Designing a minibinder for a Campylobacter phage tail protein

The target is a phage tail protein, or possibly one domain of it, from an unclassified Campylobacter.

Target sequence: MATQRVKNISYLARVELDLSEAEVSGDIFIIPSGAEILALNVEVAEAGDAGLKIDLGLNDSAEFFANDLTIDILGNHASSVVTTSTKESLINYTLSTNATQGKLIFRLHYFLPSEILAEY

Starting binder: DSKEELRELIKEAAEEAIEQLAQIKNNYGKAMKMEITSTIYYEDEDGDTYTVTLYFELEDGKIYASFDSDYGDEGFDFYEFQ

The two are predicted to dock like this:
């Protein structure tokens, strides 16, 4: 009989983005292969320009986590996607246009299973 | 032993968090501020438990780290990335 102990390591990553200095798109998080992505959300801490929206993507899939979230009013958005990364990946954002104001807080909760200590 | 195993887990968690912050630092510089909280919960076969919380922060292009541990400070080094 084998006993396996799994590392219990979780990561809460929080990124604050100043929209007045932000590029129209960019990478927010780098995710190792095999990571369990449990939650990704966006808080609008300061409202962006009127009509401003944001997409949340994974690698080349720019809308993987969310599409056209409104960020010109205070509030919170949560992606409904829960997934396992299949390779080292980039979670990214794309704004609908250049921004001149606003502040976003991204929160990512992921579990990173590392090499498992096994007793055989 | 279990304490050496936990120390290796702390090092692995710290290295992962620092790699995450370095990726953001390289891409965005001062446009983003990032905080990572990593929590290790480890229960050995005798039921003894260890909790280590690591805190990492990217601000103004610099990375800062600290931790709080029931385990102690063995084998963990704080450093700053460019």
């Amino acid at each position: 009989m084998a006993t396996q102990r799994v590392k219990n390591i979780s990561y809460l990553a929080r990124v604050e983005l100043d929209l007045s200095e932000a590029e129209v798109s960019g990478d927010i998080f780098i995710i190792p292969s095999g990571a369990e992505i449990l939650a990704l959300n966006v808080e609008v801490a300061e409202a962006g320009d009127a009509g401003l929206k944001i997409d949340l993507g994974l690698n080349d899939s720019a809308e993987f986590f969310a599409n056209d979230l409104t960020i010109d009013i205070l509030g919170n958005h949560a992606s409904s996607v829960v997934t396992t990364s299949t390779k080292e990946s980039l979670i990214n954002y794309t704004l609908s246009t250049n921004a001149t104001q606003g502040k976003l807080i991204f929160r990512l909760h992921y579990f990173l299973p590392s090499e498992i200590l096994a007793e055989y | 032993d279990s304490k050496e195993e936990l120390r290796e887990l702390i090092k692995e968690a710290a290295e992962e968090a620092i790699e995450q912050l370095a990726q953001i630092k390289n891409n965005y510089g001062k446009a983003m501020k990032m905080e990572i909280t990593s929590t290790i919960y480890y229960e050995d076969e005798d039921g003894d438990t260890y909790t280590v919380t690591l805190y990492f922060e990217l601000e103004d292009g610099k990375i800062y780290a600290s931790f709080d541990s029931d385990y102690g400070d063995e084998g963990f080094d704080f450093y700053e990335f460019q």

All structures and binding outcomes here are computational estimates, and none has been measured.

1. What does M34Q do to the binder's first strand, where M34 rests against target V15 and F29? Prediction: The mutation is neutral, so the starting design remains the baseline. Glutamine keeps only the V15 contact, suggesting that this position need not reach F29.

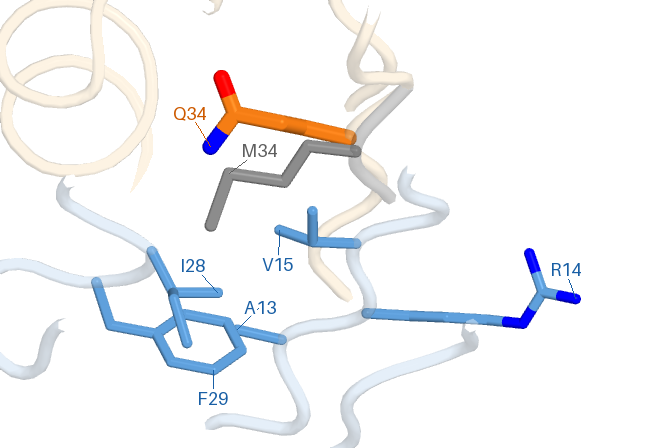
M34Q near target V15 and F29, with the old side chain gray, the new one orange and target residues blue. The close-ups each come from a single predicted structure, whose polar contacts are dashed; the text counts only contacts that most of the models share.

2. Binder E12, on the first helix, and E35, on the strand, form salt bridges with target K7 and R14, respectively. What follows from E12R and E35I? Prediction: The pair scores below the baseline and is dropped. Its placement is uncertain, though removing both acidic partners may be responsible.

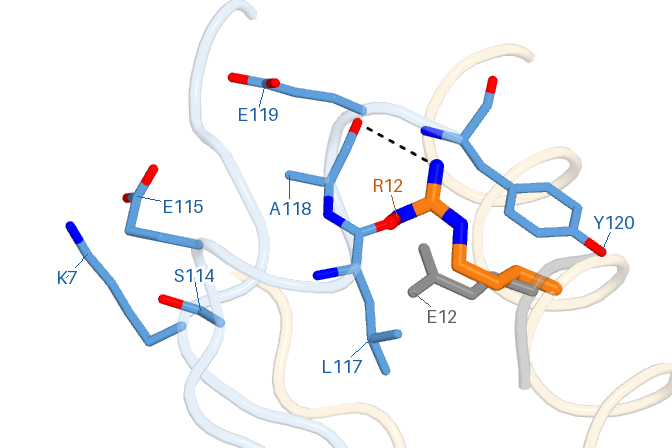
E12R beside target K7, S114 and E115.

3. How do Q20Y and I40S fare? Helix residue Q20 contacts target F29 and hydrogen-bonds to Y110 and the I30 backbone, while strand residue I40 touches target I9. Prediction: They underperform in silico and are discarded. Without a reliable bound structure, the cause is unresolved.

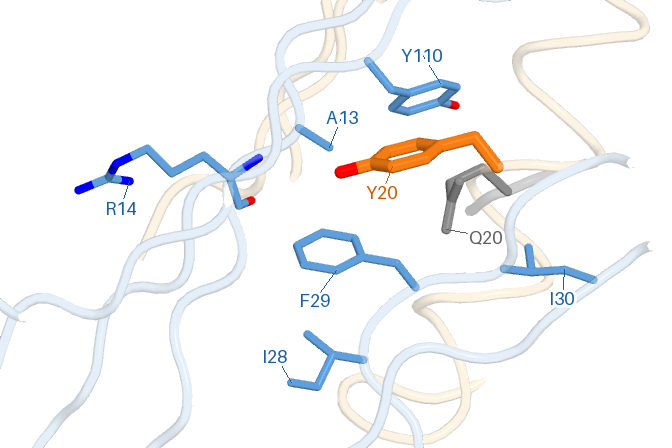
Q20Y overlaid on the earlier pose, near target F29, I30 and Y110.

4. What about E16I, M34Y, T37V and T39Q together? Binder E16 touches target Y11, P32 and L112, binder M34 meets target V15 and F29, and the threonines pair with the target backbone at L12 and S10. Prediction: The set is deleterious, and the baseline stands. The complex cannot be modelled confidently, and no single mutation can be blamed.

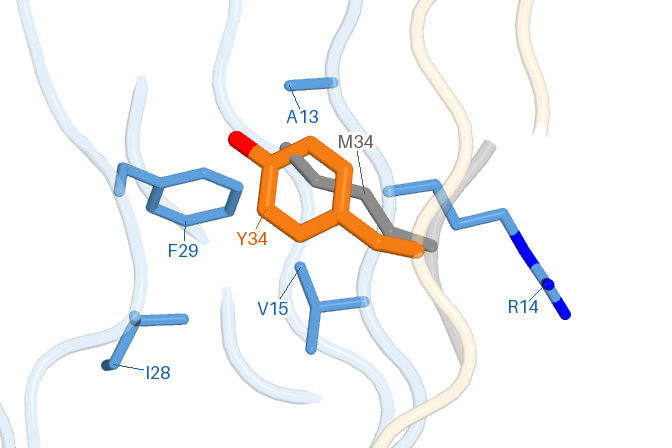
M34Y near target V15 and F29.

5. Binder Q23 lies on the helix against target I30. What does Q23F change? Prediction: Computed affinity is higher, making this the baseline. The ring contacts target D27, F29, I30 and L90. Covering this largely hydrophobic patch probably outweighs the loss of binder Y28's packing against target G26 and binder A31's backbone bond to target D18.

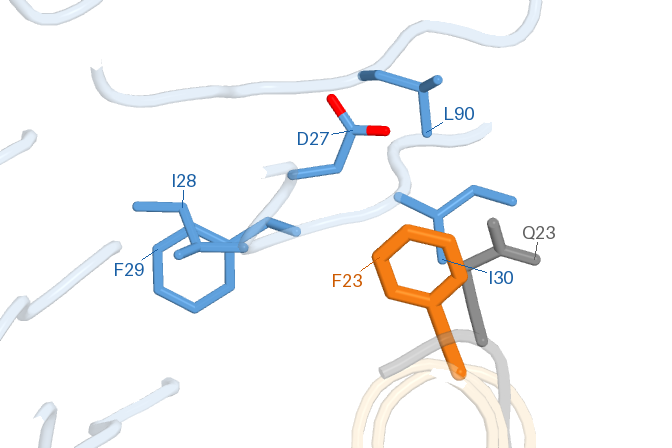
Q23F among target D27, F29, I30 and L90.

6. Helix residue E16 now touches target Y11, P32 and L112 and hydrogen-bonds to Y110. What if E16D shortens it? Prediction: A large loss follows, so glutamate stays. Aspartate contacts and hydrogen-bonds to target Y11 alone, and binder Q20 also loses its bond to target Y110. Since the charge is unchanged, reach seems to matter.

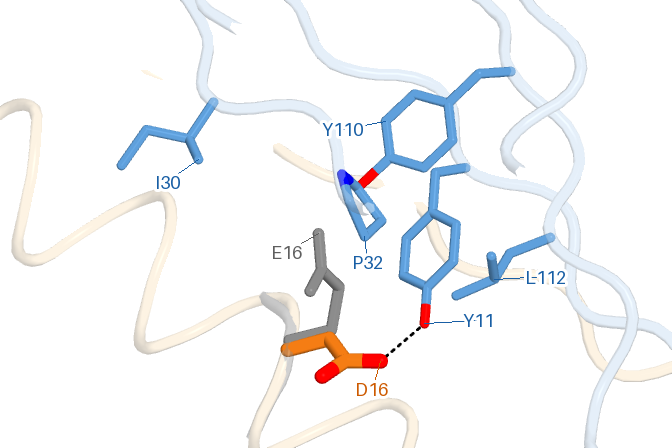
E16D near target Y11, P32, Y110 and L112.

7. What does E19R do, given that this helix glutamate sits near the similarly charged target E88? Prediction: It outperforms the baseline in silico and is kept. Arginine forms a salt bridge with target E88, lies against I30 and hydrogen-bonds to its backbone, probably turning repulsion into attraction.

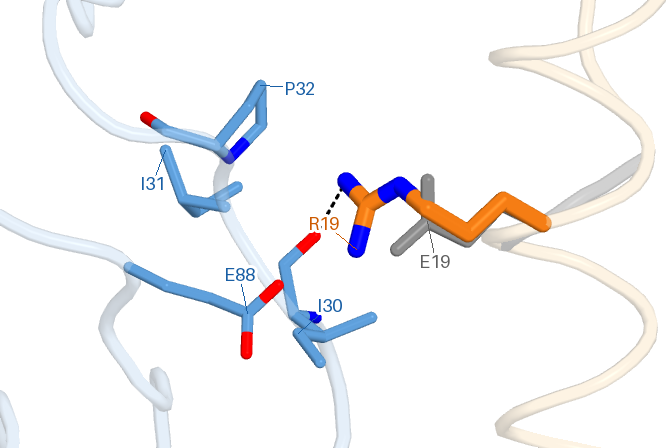
E19R beside target I30 and E88.

8. Binder E43, on the strand, makes a backbone hydrogen bond to target R5. How does E43D compare? Prediction: It scores level with the baseline and is not adopted. Aspartate only grazes target R5 and V6, so the bond appears dispensable.

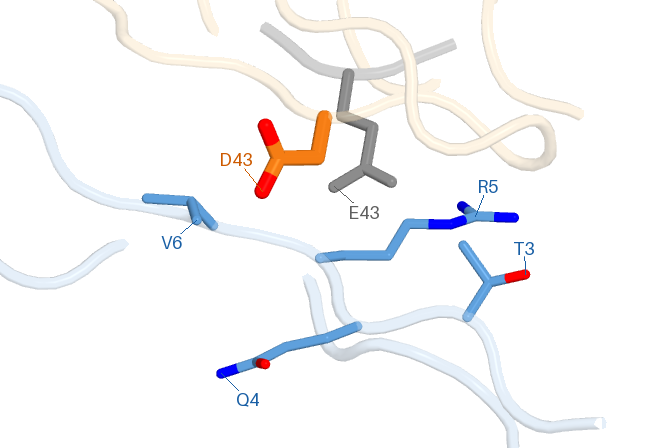
E43D near target R5 and V6.

9. What happens when I36V trims a strand side chain facing target A13? Prediction: The change is neutral, and the baseline is unchanged. Valine still touches A13, so the extra carbon seems to add little.

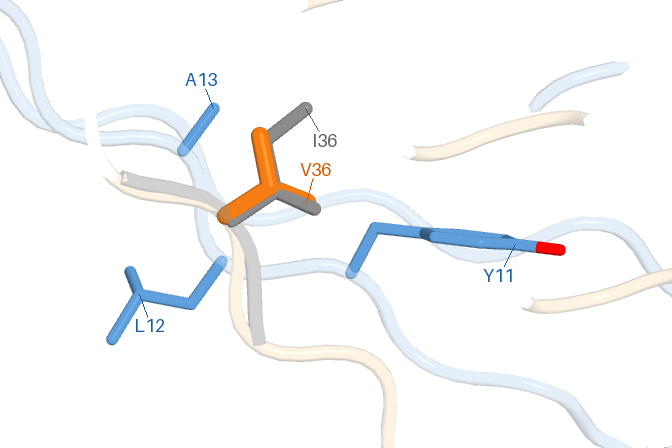
I36V beside target A13.

10. On the helix, A17 brushes target Y11 and N27 has no consistent partner. What do A17S and N27R bring? Prediction: They yield a gain, and both enter the baseline. Serine remains a marginal contact, while arginine forms a salt bridge with target D27. That bridge is a plausible explanation, but neither mutation is tested alone.

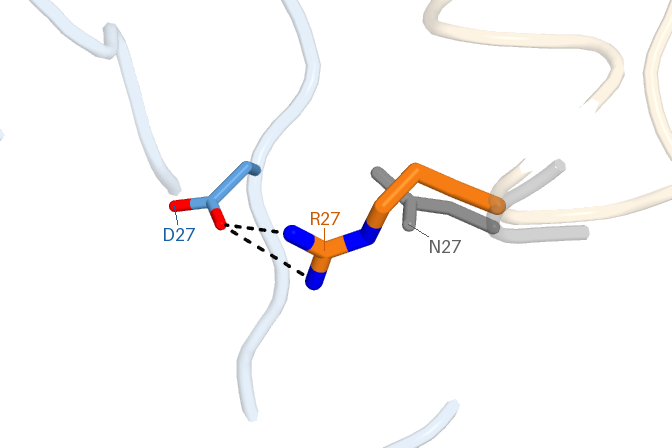
N27R beside target D27.

11. Binder F23 covers target D27, F29, I30 and L90. How does F23K fare? Prediction: Modelled affinity is much lower, and F23 stays. Of that patch, lysine retains only I30, though it adds a salt bridge to target E88. Other contacts shift, with binder R19 losing its bond to the target I30 backbone. A charge pair apparently cannot replace the ring's packing.

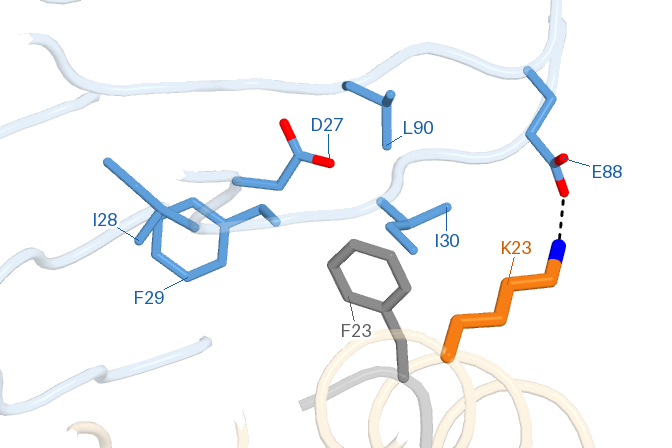
F23K near target F29, I30, E88 and L90.

12. What if F23S puts a small polar residue over the same patch? Prediction: It scores below the baseline and is set aside. Serine touches only target I30, although binder Y28 and A31 regain earlier contacts. Glutamine, lysine and serine all trail phenylalanine, pointing to a need for broad hydrophobic coverage.

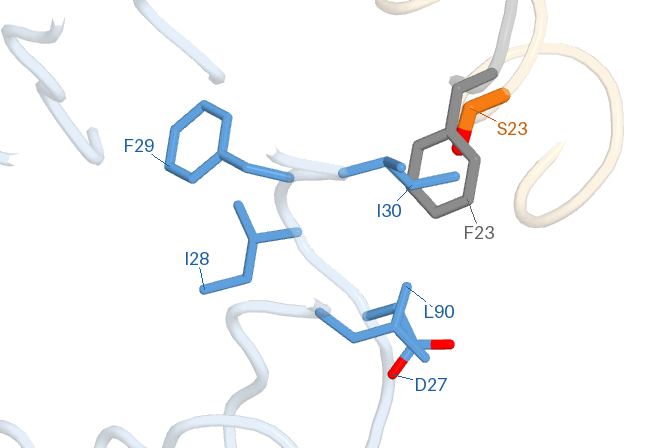
F23S near target F29, I30 and L90.

13. How do L9F, Q20R, I24E and K33N act together? Binder L9 and I24 touch target K7 and I28, binder Q20 bonds to target I30 and Y110, and binder K33 pairs with the backbone of target E16. Prediction: They are strongly deleterious and are dropped. Binder F9 adds target L117, and binder N33 preserves the pairing. Binder R20 trades target Y110 for E88, binder R19 loses target I30, and binder E24 hardly engages. Disruption around this hydrophobic patch is a likely cause, though individual effects are unknown.

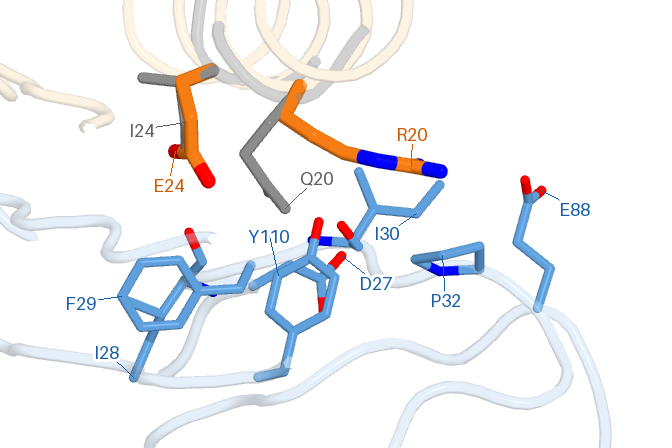
Q20R and I24E near target I28, I30, E88 and Y110.

14. What comes of I10V, Y28F, M32V and S38A? Binder I10 has no stable target contact, and Y28 hydrogen-bonds to the target D27 backbone. Loop residue M32 meets target V15 and L17, and strand residue S38 meets target Y11. Prediction: The combination is neutral and is not kept. Binder F28 now touches target L17, I28 and Y93, perhaps offsetting the lost bond and the sparser contact of binder V32. The other two positions keep their roles.

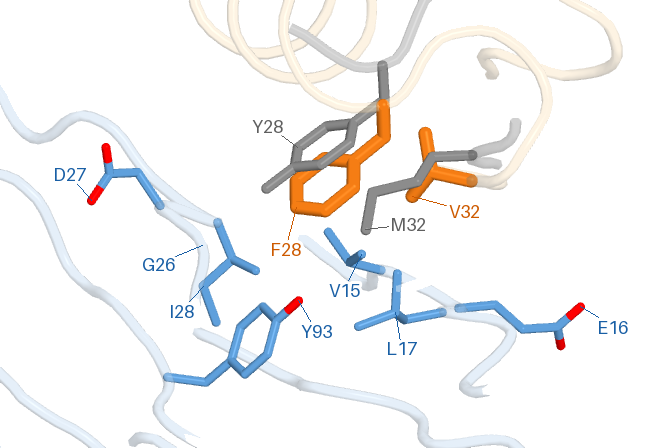
Y28F and M32V near target V15, L17, I28 and Y93.

15. What is the effect of A31K, I36V, S38A and D70N? In the binder's loops, A31 skims target E21 and D70 has no regular partner, while its I36 and S38 touch target A13 and Y11. Prediction: The variant scores above the baseline and replaces it. Both strand contacts persist, and neither loop residue steadily engages the target, so the contacts do not explain the gain.

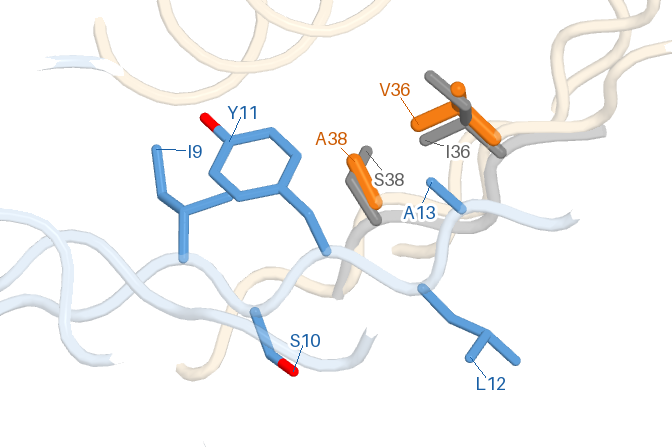
I36V and S38A beside target Y11 and A13.

16. Binder L9 rests on target K7, and binder A38 on target Y11. What do L9D and A38R do? Prediction: Expected affinity is far lower, and neither is kept. Arginine hydrogen-bonds to target Y11, but aspartate disengages, and binder E5, E12 and A13 lose contacts with target K7 or I9. Lost hydrophobic packing, added bulk or both may displace this end of the helix.

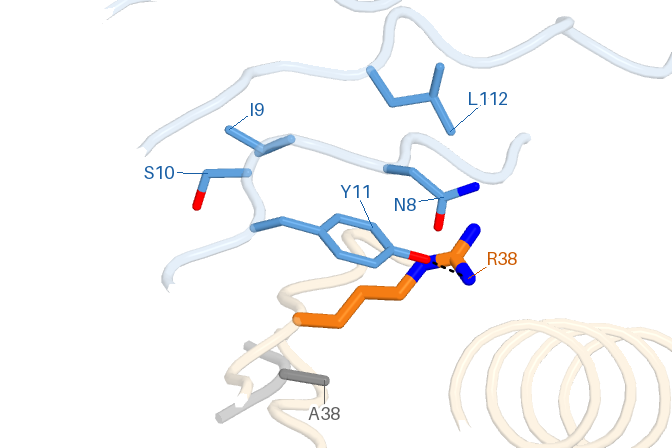
A38R near target I9, Y11 and L112.

17. How do E8A and E35T compare, when helix residue E8 lacks a steady target partner and binder E35 forms a salt bridge with target R14? Prediction: They make no clear difference, and the baseline stays. Threonine loses the bridge but keeps the backbone bond to R14, suggesting that the bridge is optional.

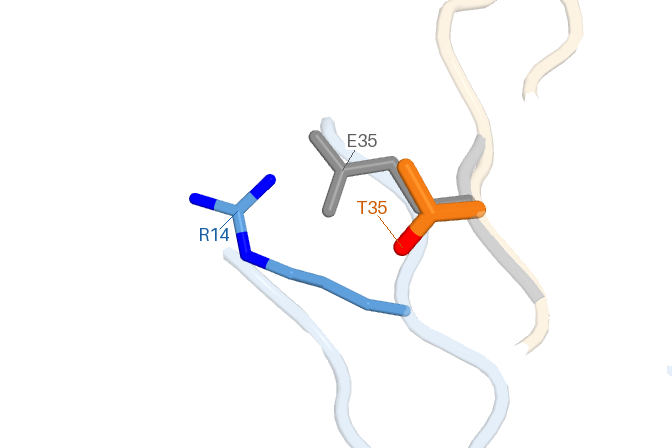
E35T beside target R14.

18. What if E35T, opposite target R14, comes with Y41P, where the binder strand pairs with target N8? Prediction: This pair is also neutral and is not adopted. Threonine again keeps its backbone bond. Proline, which has no backbone NH, loses the pairing and only skims target K7 and N8, so this end of the strand appears tolerant.

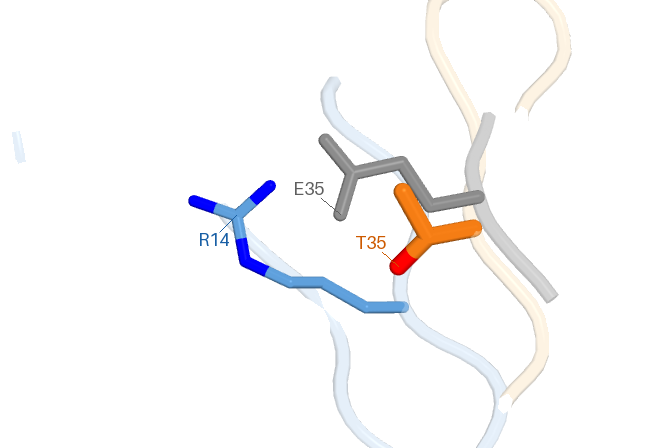
E35T and target R14 in the variant that also carries Y41P.

The best design comes from round 15 and scores far above the start in silico. It carries A17S, E19R, Q23F, N27R, A31K, I36V, S38A and D70N, and its interface is predicted with confidence.

Final binder: DSKEELRELIKEAAEESIRQLAFIKNRYGKKMKMEVTATIYYEDEDGDTYTVTLYFELEDGKIYASFDSNYGDEGFDFYEFQ

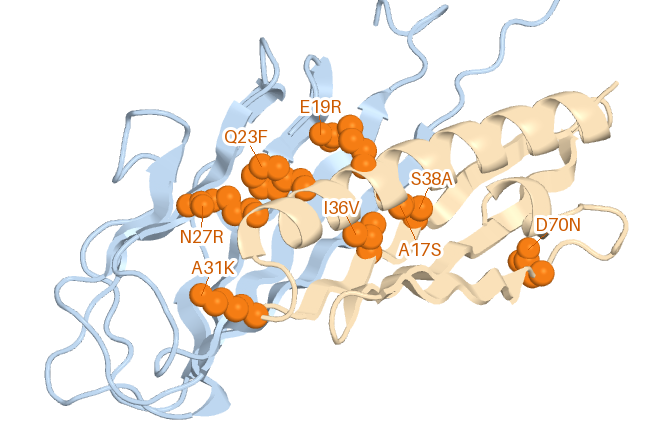
The final complex, with the target pale blue, the binder pale orange and mutated side chains as orange spheres.

The predictions favor a binder that grips this target with a strand and a helix. Binder positions 33, 35, 37, 39 and 41 pair with the target backbone at E16, R14, L12, S10 and N8. Between them, compact side chains suffice at 36 and 38.

On the helix, the predictions favor a large hydrophobic ring at 23 over target F29, I30 and L90, arginine at 19 opposite target E88, and glutamate at 16 to reach target Y110. Evidence from combined mutations gives more tentative support to glutamine at 20, arginine at 27 near target E23 and D27, and hydrophobic residues at 9 and 24.

They disfavor shortening binder E16, placing an acid at 19 or putting a polar side chain at 23. Acids at 9 or 24 and bulky replacements at 20 or 38 are also suspect, although each appears only alongside other mutations.